Substitutions in a minibinder against a MarR family regulator

The target is a MarR family transcriptional regulator from Actinomycetes.

Target sequence: MMRRGVAERGLTTARAGLLWVLFHGGPMTQRALATRLRVTPRNVTGLLDALEADELVVRGPHPTDRRALLVSLTERGRALTTALRGGRDELAVALFGDIPGPRLEAFHTELETVLERLRAAGATPPRSPSEPARPHGRSD

Starting binder sequence: SRGRRYRRLLLLLMLLAVRSPAVRRALERVARSPGSEPMRFFVSAARSAARDGSPAARDFLEDFFRD

In silico complex, binder last:
């Protein structure tokens, strides 16, 4: 357990999403977090319990609402979130940094086209093998 | 602006990984390298979004890679 990194510490996408919201938005209430993450108050409480147990967040008194808690990143939570951002940025540069801008734009367009075709194919039931399947006039 | 363009492309690649097991498997091979811990997490997020159809996993990918 103590030897685990980011993924091995049980950091789920829901927990990472909460950290990311705090990283960008600063301290906020549990209610605000539930709204931003589109989860129930009970669900956000569970996320915060886990994150606090891992010392990634802290809940403290709200400056103007005595019934609310203000959720903040700890130094450890900020460091973890910063490391995730750094990894993202490094990966993006490694993948695309040597590709000229016009070629990147062309690749972006093709990638969007591929994603749209995958979405359309997933939404369409299997068809008879008569004419090639063509969501957008493509032939097989 | 150039950094934002790279992040947009990475977002699209991660969304492709959600829909394509072949893309996920390729990224997982890259993620086995030492020091790839953030990459392993990103691939795990894509796998979760694919398996569960969870809005939370997809929302995370879109929010995180947008900025």
């Amino acid at each position: 357990m103590m030897r685990r990194g980011v993924a091995e510490r049980g950091l789920t996408t829901a927990r990472a999403g909460l950290l990311w919201v705090l990283f960008h938005g600063g301290p906020m209430t549990q209610r605000a977090l539930a709204t931003r993450l589109r989860v129930t108050p009970r669900n956000v409480t569970g996320l915060l319990d886990a994150l606090e147990a891992d010392e990634l967040v802290v809940r403290g008194p709200h400056p103007t609402d005595r019934r609310a808690l203000l959720v903040s990143l700890t130094e450890r939570g900020r460091a973890l979130t910063t490391a995730l951002r750094g990894g993202r940025d490094e990966l993006a540069v490694a993948l695309f940094g040597d590709i000229p801008g016009p070629r990147l734009e062309a690749f972006h367009t093709e990638l969007e086209t591929v994603l749209e075709r995958l979405r359309a194919a997933g939404a369409t039931p299997p068809r008879s093998p008569s004419e090639p399947a063509r969501p957008h006039g493509r032939s097989d | 602006s150039r950094g934002r363009r790279y992040r947009r492309l990475l977002l699209l690649l991660m969304l492709l990984a959600v829909r394509s097991p072949a893309v996920r498997r390729a990224l997982e091979r890259v993620a086995r390298s030492p020091g790839s811990e953030p990459m392993r997490f990103f691939v795990s997020a894509a796998r979760s979004a694919a398996r569960d159809g969870s809005p939370a996993a997809r929302d995370f990918l879109e929010d995180f890679f947008r900025d």

All structures and binding outcomes here are computed predictions, not measurements.

Problem. Is the binder mutant Tyr6→Ser/Pro38→Tyr predicted to bind more tightly or more loosely than the starting design, our reference?

Solution. Neither; predicted binding is about the same, and only an improvement replaces the reference. Ser6 keeps target Ala92 and Phe96 but gives up the ring's contacts with Val93, Gly97 and Leu104. Tyr38 reaches beyond target Gly87 to Val6, Ala83 and Leu84, while binder Arg2 gains hydrogen bonds to the target backbone. Gains and losses may cancel.

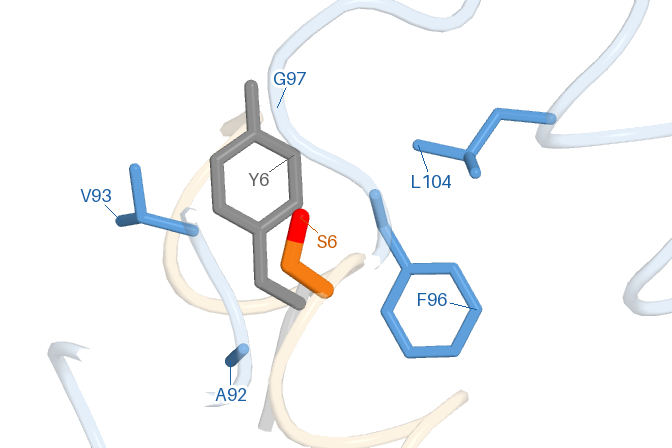
Tyr6→Ser beside target Ala92, Val93 and Phe96, with the old side chain gray, the new one orange and target residues blue. These views use one predicted model apiece and draw its polar contacts as dashes; only those that persist from model to model count as bonds in the text.

Problem. Would Leu13→Asn/Phe65→Trp hurt the binder's grip?

Solution. Yes, predicted binding is far weaker, and the mutant cannot be placed reliably. Leu13 originally grazes target Leu95 and Leu111, and Phe65 rests on target Arg88. A polar amide may suit those leucines poorly, or tryptophan may be too bulky.

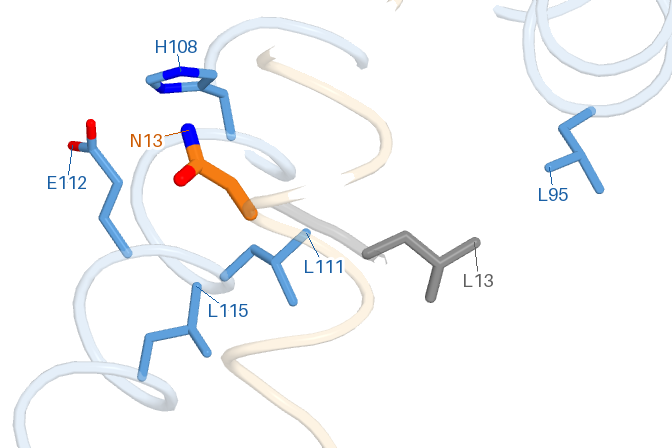
Leu13→Asn, laid onto the reference pose, near target Leu95 and Leu111.

Problem. Could Phe60→Leu/Phe64→Val weaken the interaction?

Solution. Yes, it is predicted to. Leu60 keeps target Thr13 and Gly17 but loses Ala16. Valine at 64 retains target Trp20 and a backbone hydrogen bond to Arg88, but loses the ring's packing against Leu84, Arg85 and Arg88. The smaller side chains probably leave this surface poorly covered.

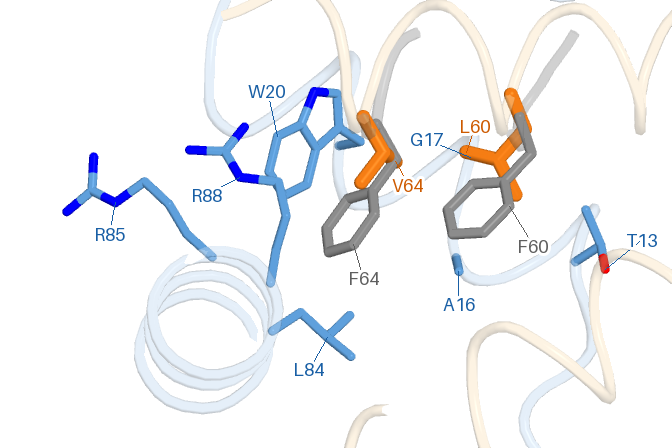
Phe60→Leu/Phe64→Val with target Ala16, Trp20, Leu84 and Arg88.

Problem. Is there any binding benefit from Leu10→Tyr/Leu12→Tyr?

Solution. None; it is a large predicted liability, with no trustworthy bound structure. In the reference's first helix, Leu10 meets target Arg88, Leu91 and Ala92, while Leu12 meets target His108, Leu111, Glu112 and Leu115. One or both sites may lack room for a rigid ring with a polar tip.

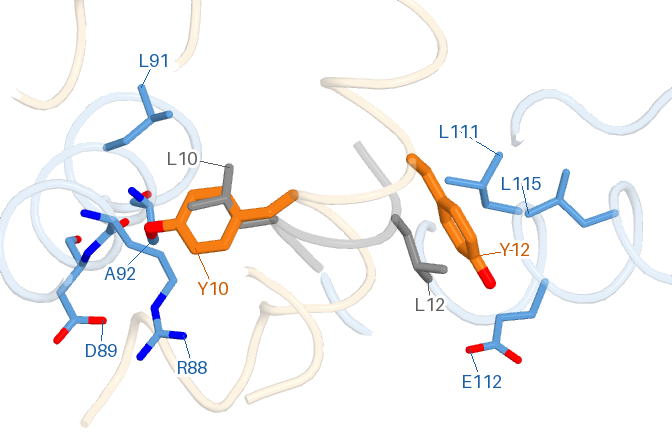
Leu10→Tyr/Leu12→Tyr with target Leu91, Ala92, Leu111 and Leu115.

Problem. In which direction does binding move with Leu12→Val/Phe41→Tyr?

Solution. Downward, by prediction. The shorter Val12 loses target His108. Tyr41 keeps target Leu11 and Leu84 but leaves Thr12 and Ala16, and binder Ala57 parts from target Thr13. Reduced packing may be responsible, though neither substitution is tested alone.

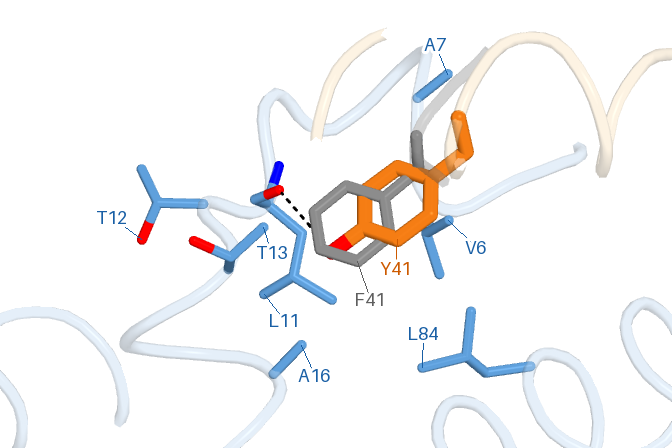
Phe41→Tyr with target Leu11, Thr12, Ala16 and Leu84.

Problem. Does Leu13→Ile/Phe42→Tyr disrupt association with the target?

Solution. No, modelled association is essentially unaffected. Ile13 stays hydrophobic and reaches target Phe96. Tyr42 preserves the ring's packing against target Leu84, Gly87 and Arg88 and adds hydrogen bonds to the target backbone. Those bonds may only repay the cost of removing water from the hydroxyl.

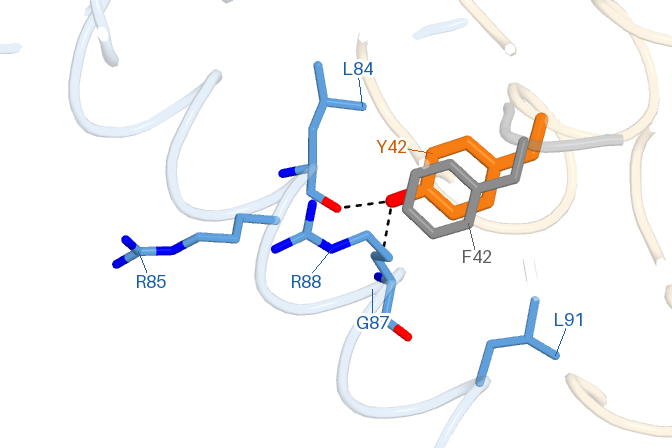
Phe42→Tyr with target Leu84, Gly87 and Arg88.

Problem. Does Arg7→Tyr/Leu13→Trp bind more tightly or more loosely than the reference?

Solution. More loosely, the prediction says. Tyr7 removes a positive charge beside target Arg88 and hydrogen-bonds to Asp89, while Trp13 reaches target Phe107. However, the binder shifts, and its Arg5, Leu12 and Leu15 lose packing against target Leu104, His108 and Leu115, respectively. The rings may gain local contacts by unseating the helix.

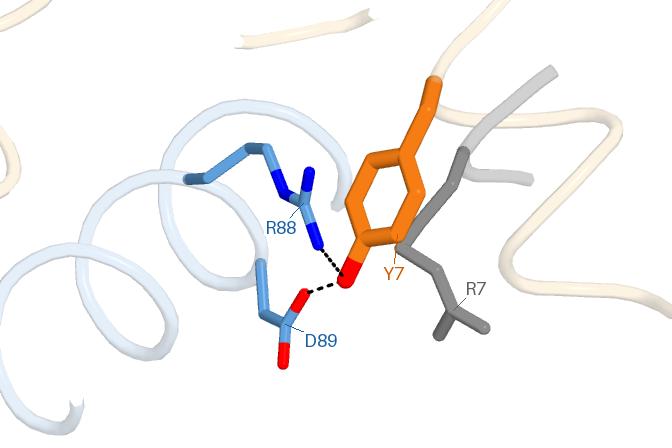
Arg7→Tyr with target Arg88 and Asp89.

Problem. Would Leu13→Gly/Asp63→Lys hurt the binder's hold on the target?

Solution. Yes, computed binding falls sharply, and no dependable pose emerges. The original contacts explain little: Leu13 only brushes the target, as Asp63 does at target Trp20. Glycine may destabilize the helix, or the charge reversal may be unfavorable.

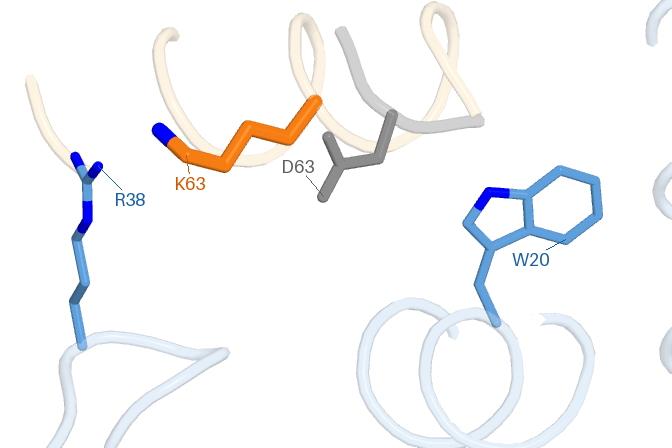
Asp63→Lys with target Trp20 and Arg38.

Problem. Could Ala57→Lys/Phe64→Val weaken the interaction?

Solution. Yes, weaker binding is expected. Lys57 touches target Thr13 as alanine does, while Val64 again loses target Leu84 and Arg85. Two setbacks sharing this valine suggest that the Phe64 ring matters, although each includes another substitution.

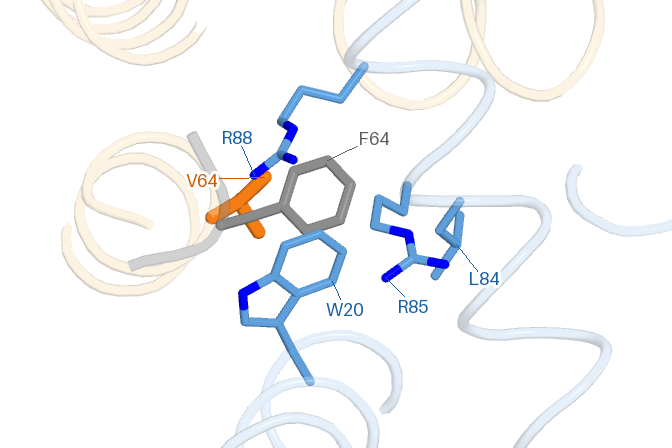
Phe64→Val with target Trp20, Leu84, Arg85 and Arg88.

Problem. Does Leu9→Phe/Leu13→Met bring any binding benefit?

Solution. None; it is a predicted liability, and its placement is uncertain. Leu9 originally nestles among target Phe96, Leu104, Phe107 and His108, where another ring might cause crowding. Methionine keeps binder position 13 hydrophobic, but its flexibility could also carry a cost.

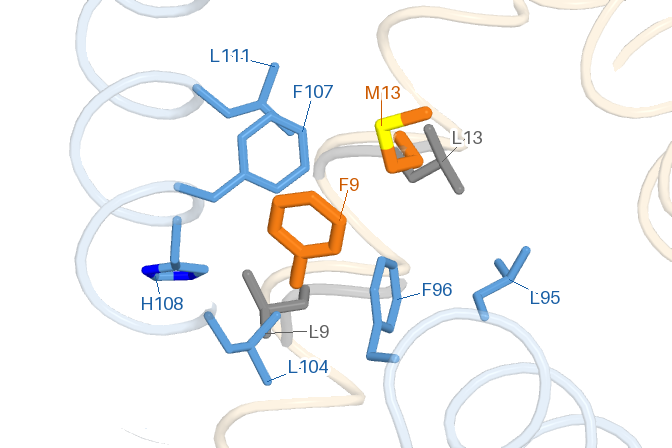
Leu9→Phe/Leu13→Met with target Phe96, Leu104, Phe107 and Leu111.

Problem. Which way does binding move with Leu13→Asp/Phe60→His?

Solution. Steeply downward in the prediction, which finds no convincing complex. Aspartate puts a charge where leucine borders target Leu95 and Leu111. Histidine puts a more polar ring where phenylalanine covers target Thr13, Ala16 and Gly17. Either could be costly to bury.

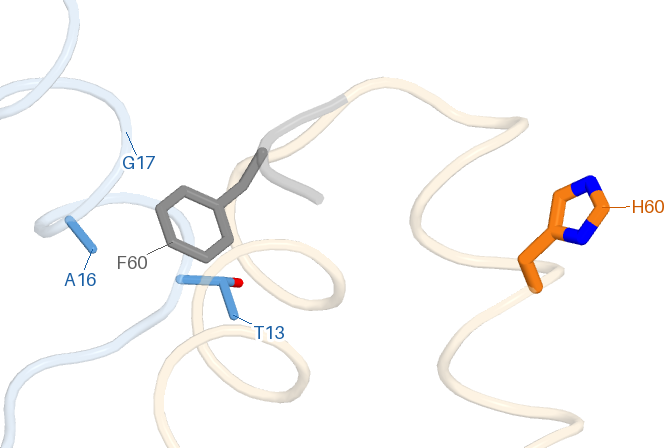
Phe60→His, laid onto the reference pose, with target Thr13, Ala16 and Gly17.

Problem. Does Phe60→Trp/Asp67→Phe disrupt association?

Solution. No, predicted association stays about level. Trp60 still covers target Thr13 and Ala16, though not Gly17, so a larger aromatic seems tolerated. At the binder's end, Phe67 trades aspartate's hydrogen bond to target His24 for glancing contacts with Trp20, His24 and Arg88.

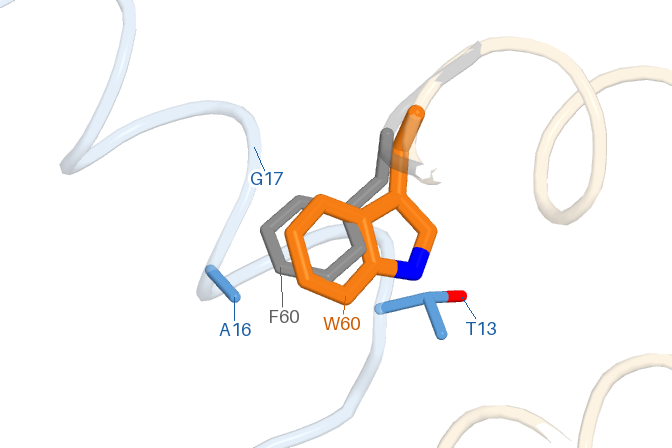
Phe60→Trp with target Thr13, Ala16 and Gly17.

Problem. Would Arg7→His/Leu15→Ile bind more tightly or more loosely than the reference?

Solution. More loosely, as modelled. His7 relieves the like-charge pairing with target Arg88 and hydrogen-bonds to it and Asp89, while Ile15 keeps target Leu115. These local contacts do not explain the decline. Changes elsewhere might: binder Leu12 loses target His108, and binder Glu37 approaches the similarly charged target Glu8.

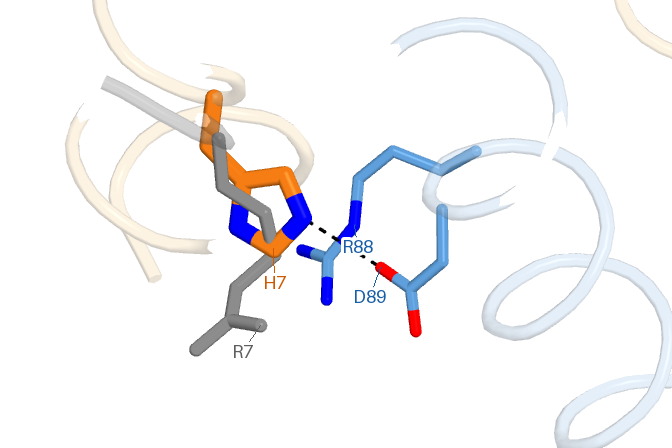
Arg7→His with target Arg88 and Asp89.

Problem. Would Leu9→Val/Arg19→Leu hurt the binder's grip?

Solution. No, binding is expected to hold steady. Val9 keeps target Phe96, Leu104, Phe107 and His108, suggesting that a smaller side chain suffices. Leu19 still lies against target Leu118, and arginine's hydrogen bond to that backbone appears dispensable. The starting design remains the reference.

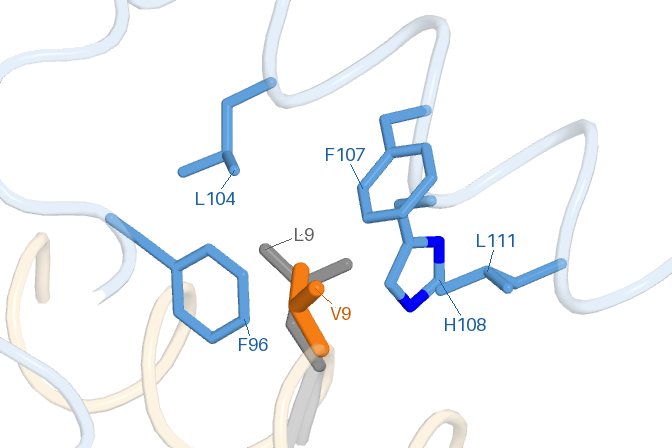
Leu9→Val with target Phe96, Leu104, Phe107 and His108.

Problem. Could Gly3→Leu/Leu9→Thr weaken the interaction?

Solution. Unlikely; it is predicted to strengthen it, and this mutant becomes the reference. Leu3 meets target Asp89 where glycine has no lasting contact, and may also steady the helix. Thr9 keeps target Phe96, Leu104 and Phe107 and replaces packing against His108 with a hydrogen bond. Threonine resembles valine in shape but offers a hydroxyl to the pocket's polar edge. Either substitution could supply the gain.

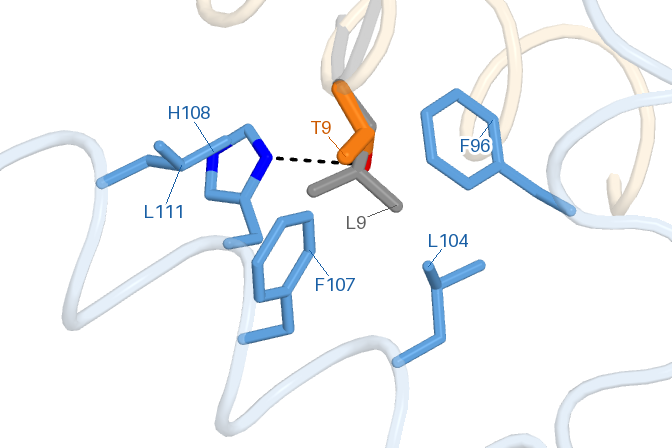
Leu9→Thr with target Phe96, Leu104, Phe107 and His108.

Problem. Is there any binding benefit from adding Met39→Ile/Phe41→Glu?

Solution. Yes, a predicted benefit, so both substitutions join the reference. Met39 touches target Leu91 and Phe41 covers target Leu11, Thr13, Ala16 and Leu84, yet neither replacement makes a persistent contact. Binder Phe60 gains target Trp20, but other packing is lost, so the contacts do not readily explain the improvement.

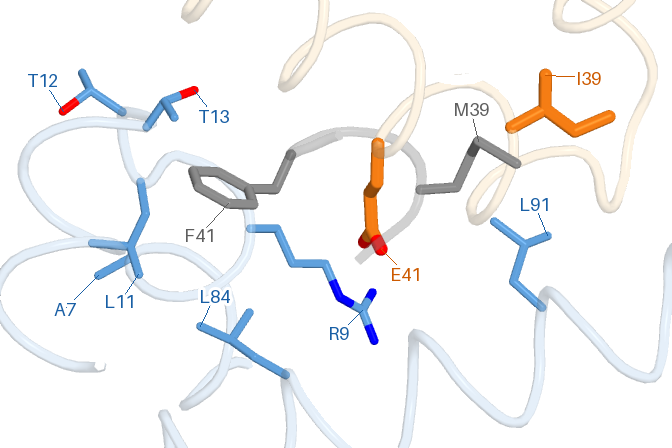
Met39→Ile/Phe41→Glu with target Leu11, Thr13, Leu84 and Leu91.

Problem. In which direction does binding move on adding Pro38→Arg/Ala45→Phe?

Solution. Upward, by prediction, making this mutant the reference. Where proline merely grazes target Leu91, binder Arg38 lies along target Gly87 and Leu91 and forms a salt bridge with Glu90. Phe45 exchanges alanine's backbone hydrogen bond to target Thr13 for packing against Thr13, Ala16 and Leu84, much of the patch vacated by binder Phe41. Binder Ser48 also gains target Thr12. Both charge pairing and hydrophobic burial plausibly help.

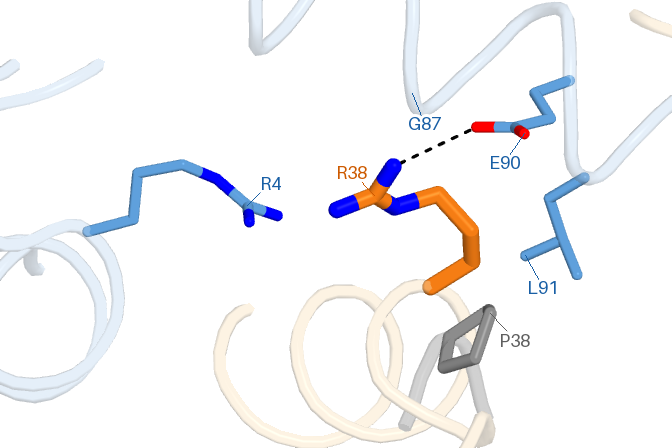
Pro38→Arg with target Gly87, Glu90 and Leu91.

The best design carries Gly3→Leu/Leu9→Thr/Pro38→Arg/Met39→Ile/Phe41→Glu/Ala45→Phe. It is predicted to bind far better than the start, with a confidently modelled interface.

Final binder sequence: SRLRRYRRTLLLLMLLAVRSPAVRRALERVARSPGSERIREFVSFARSAARDGSPAARDFLEDFFRD

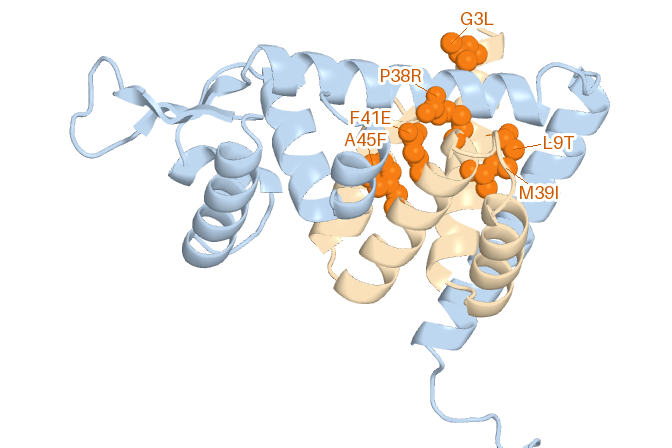
The final complex, with the target pale blue, the binder pale orange and side chains that differ from the start as orange spheres.

The predictions favor a first binder helix that lays Tyr6 and leucines at 10, 12 and 15 along the target surface around Leu91, Phe96, Leu111 and Leu115. Position 9 suits a modest side chain, with threonine doing best, alongside Leu3. Position 13 accepts leucine or isoleucine. Every mutant with another residue there fares worse, though always with a second substitution.

They also favor aromatic rings at binder positions 45, 60 and 64, covering target Thr13, Ala16, Trp20 and Leu84, and arginine at binder position 38 facing target Glu90. Binder positions 39 and 41 need not touch the target. Judging from paired substitutions, they disfavor rings at binder positions 7, 9, 10, 12 and 13, glycine or polar residues at 13, and a small side chain at 64.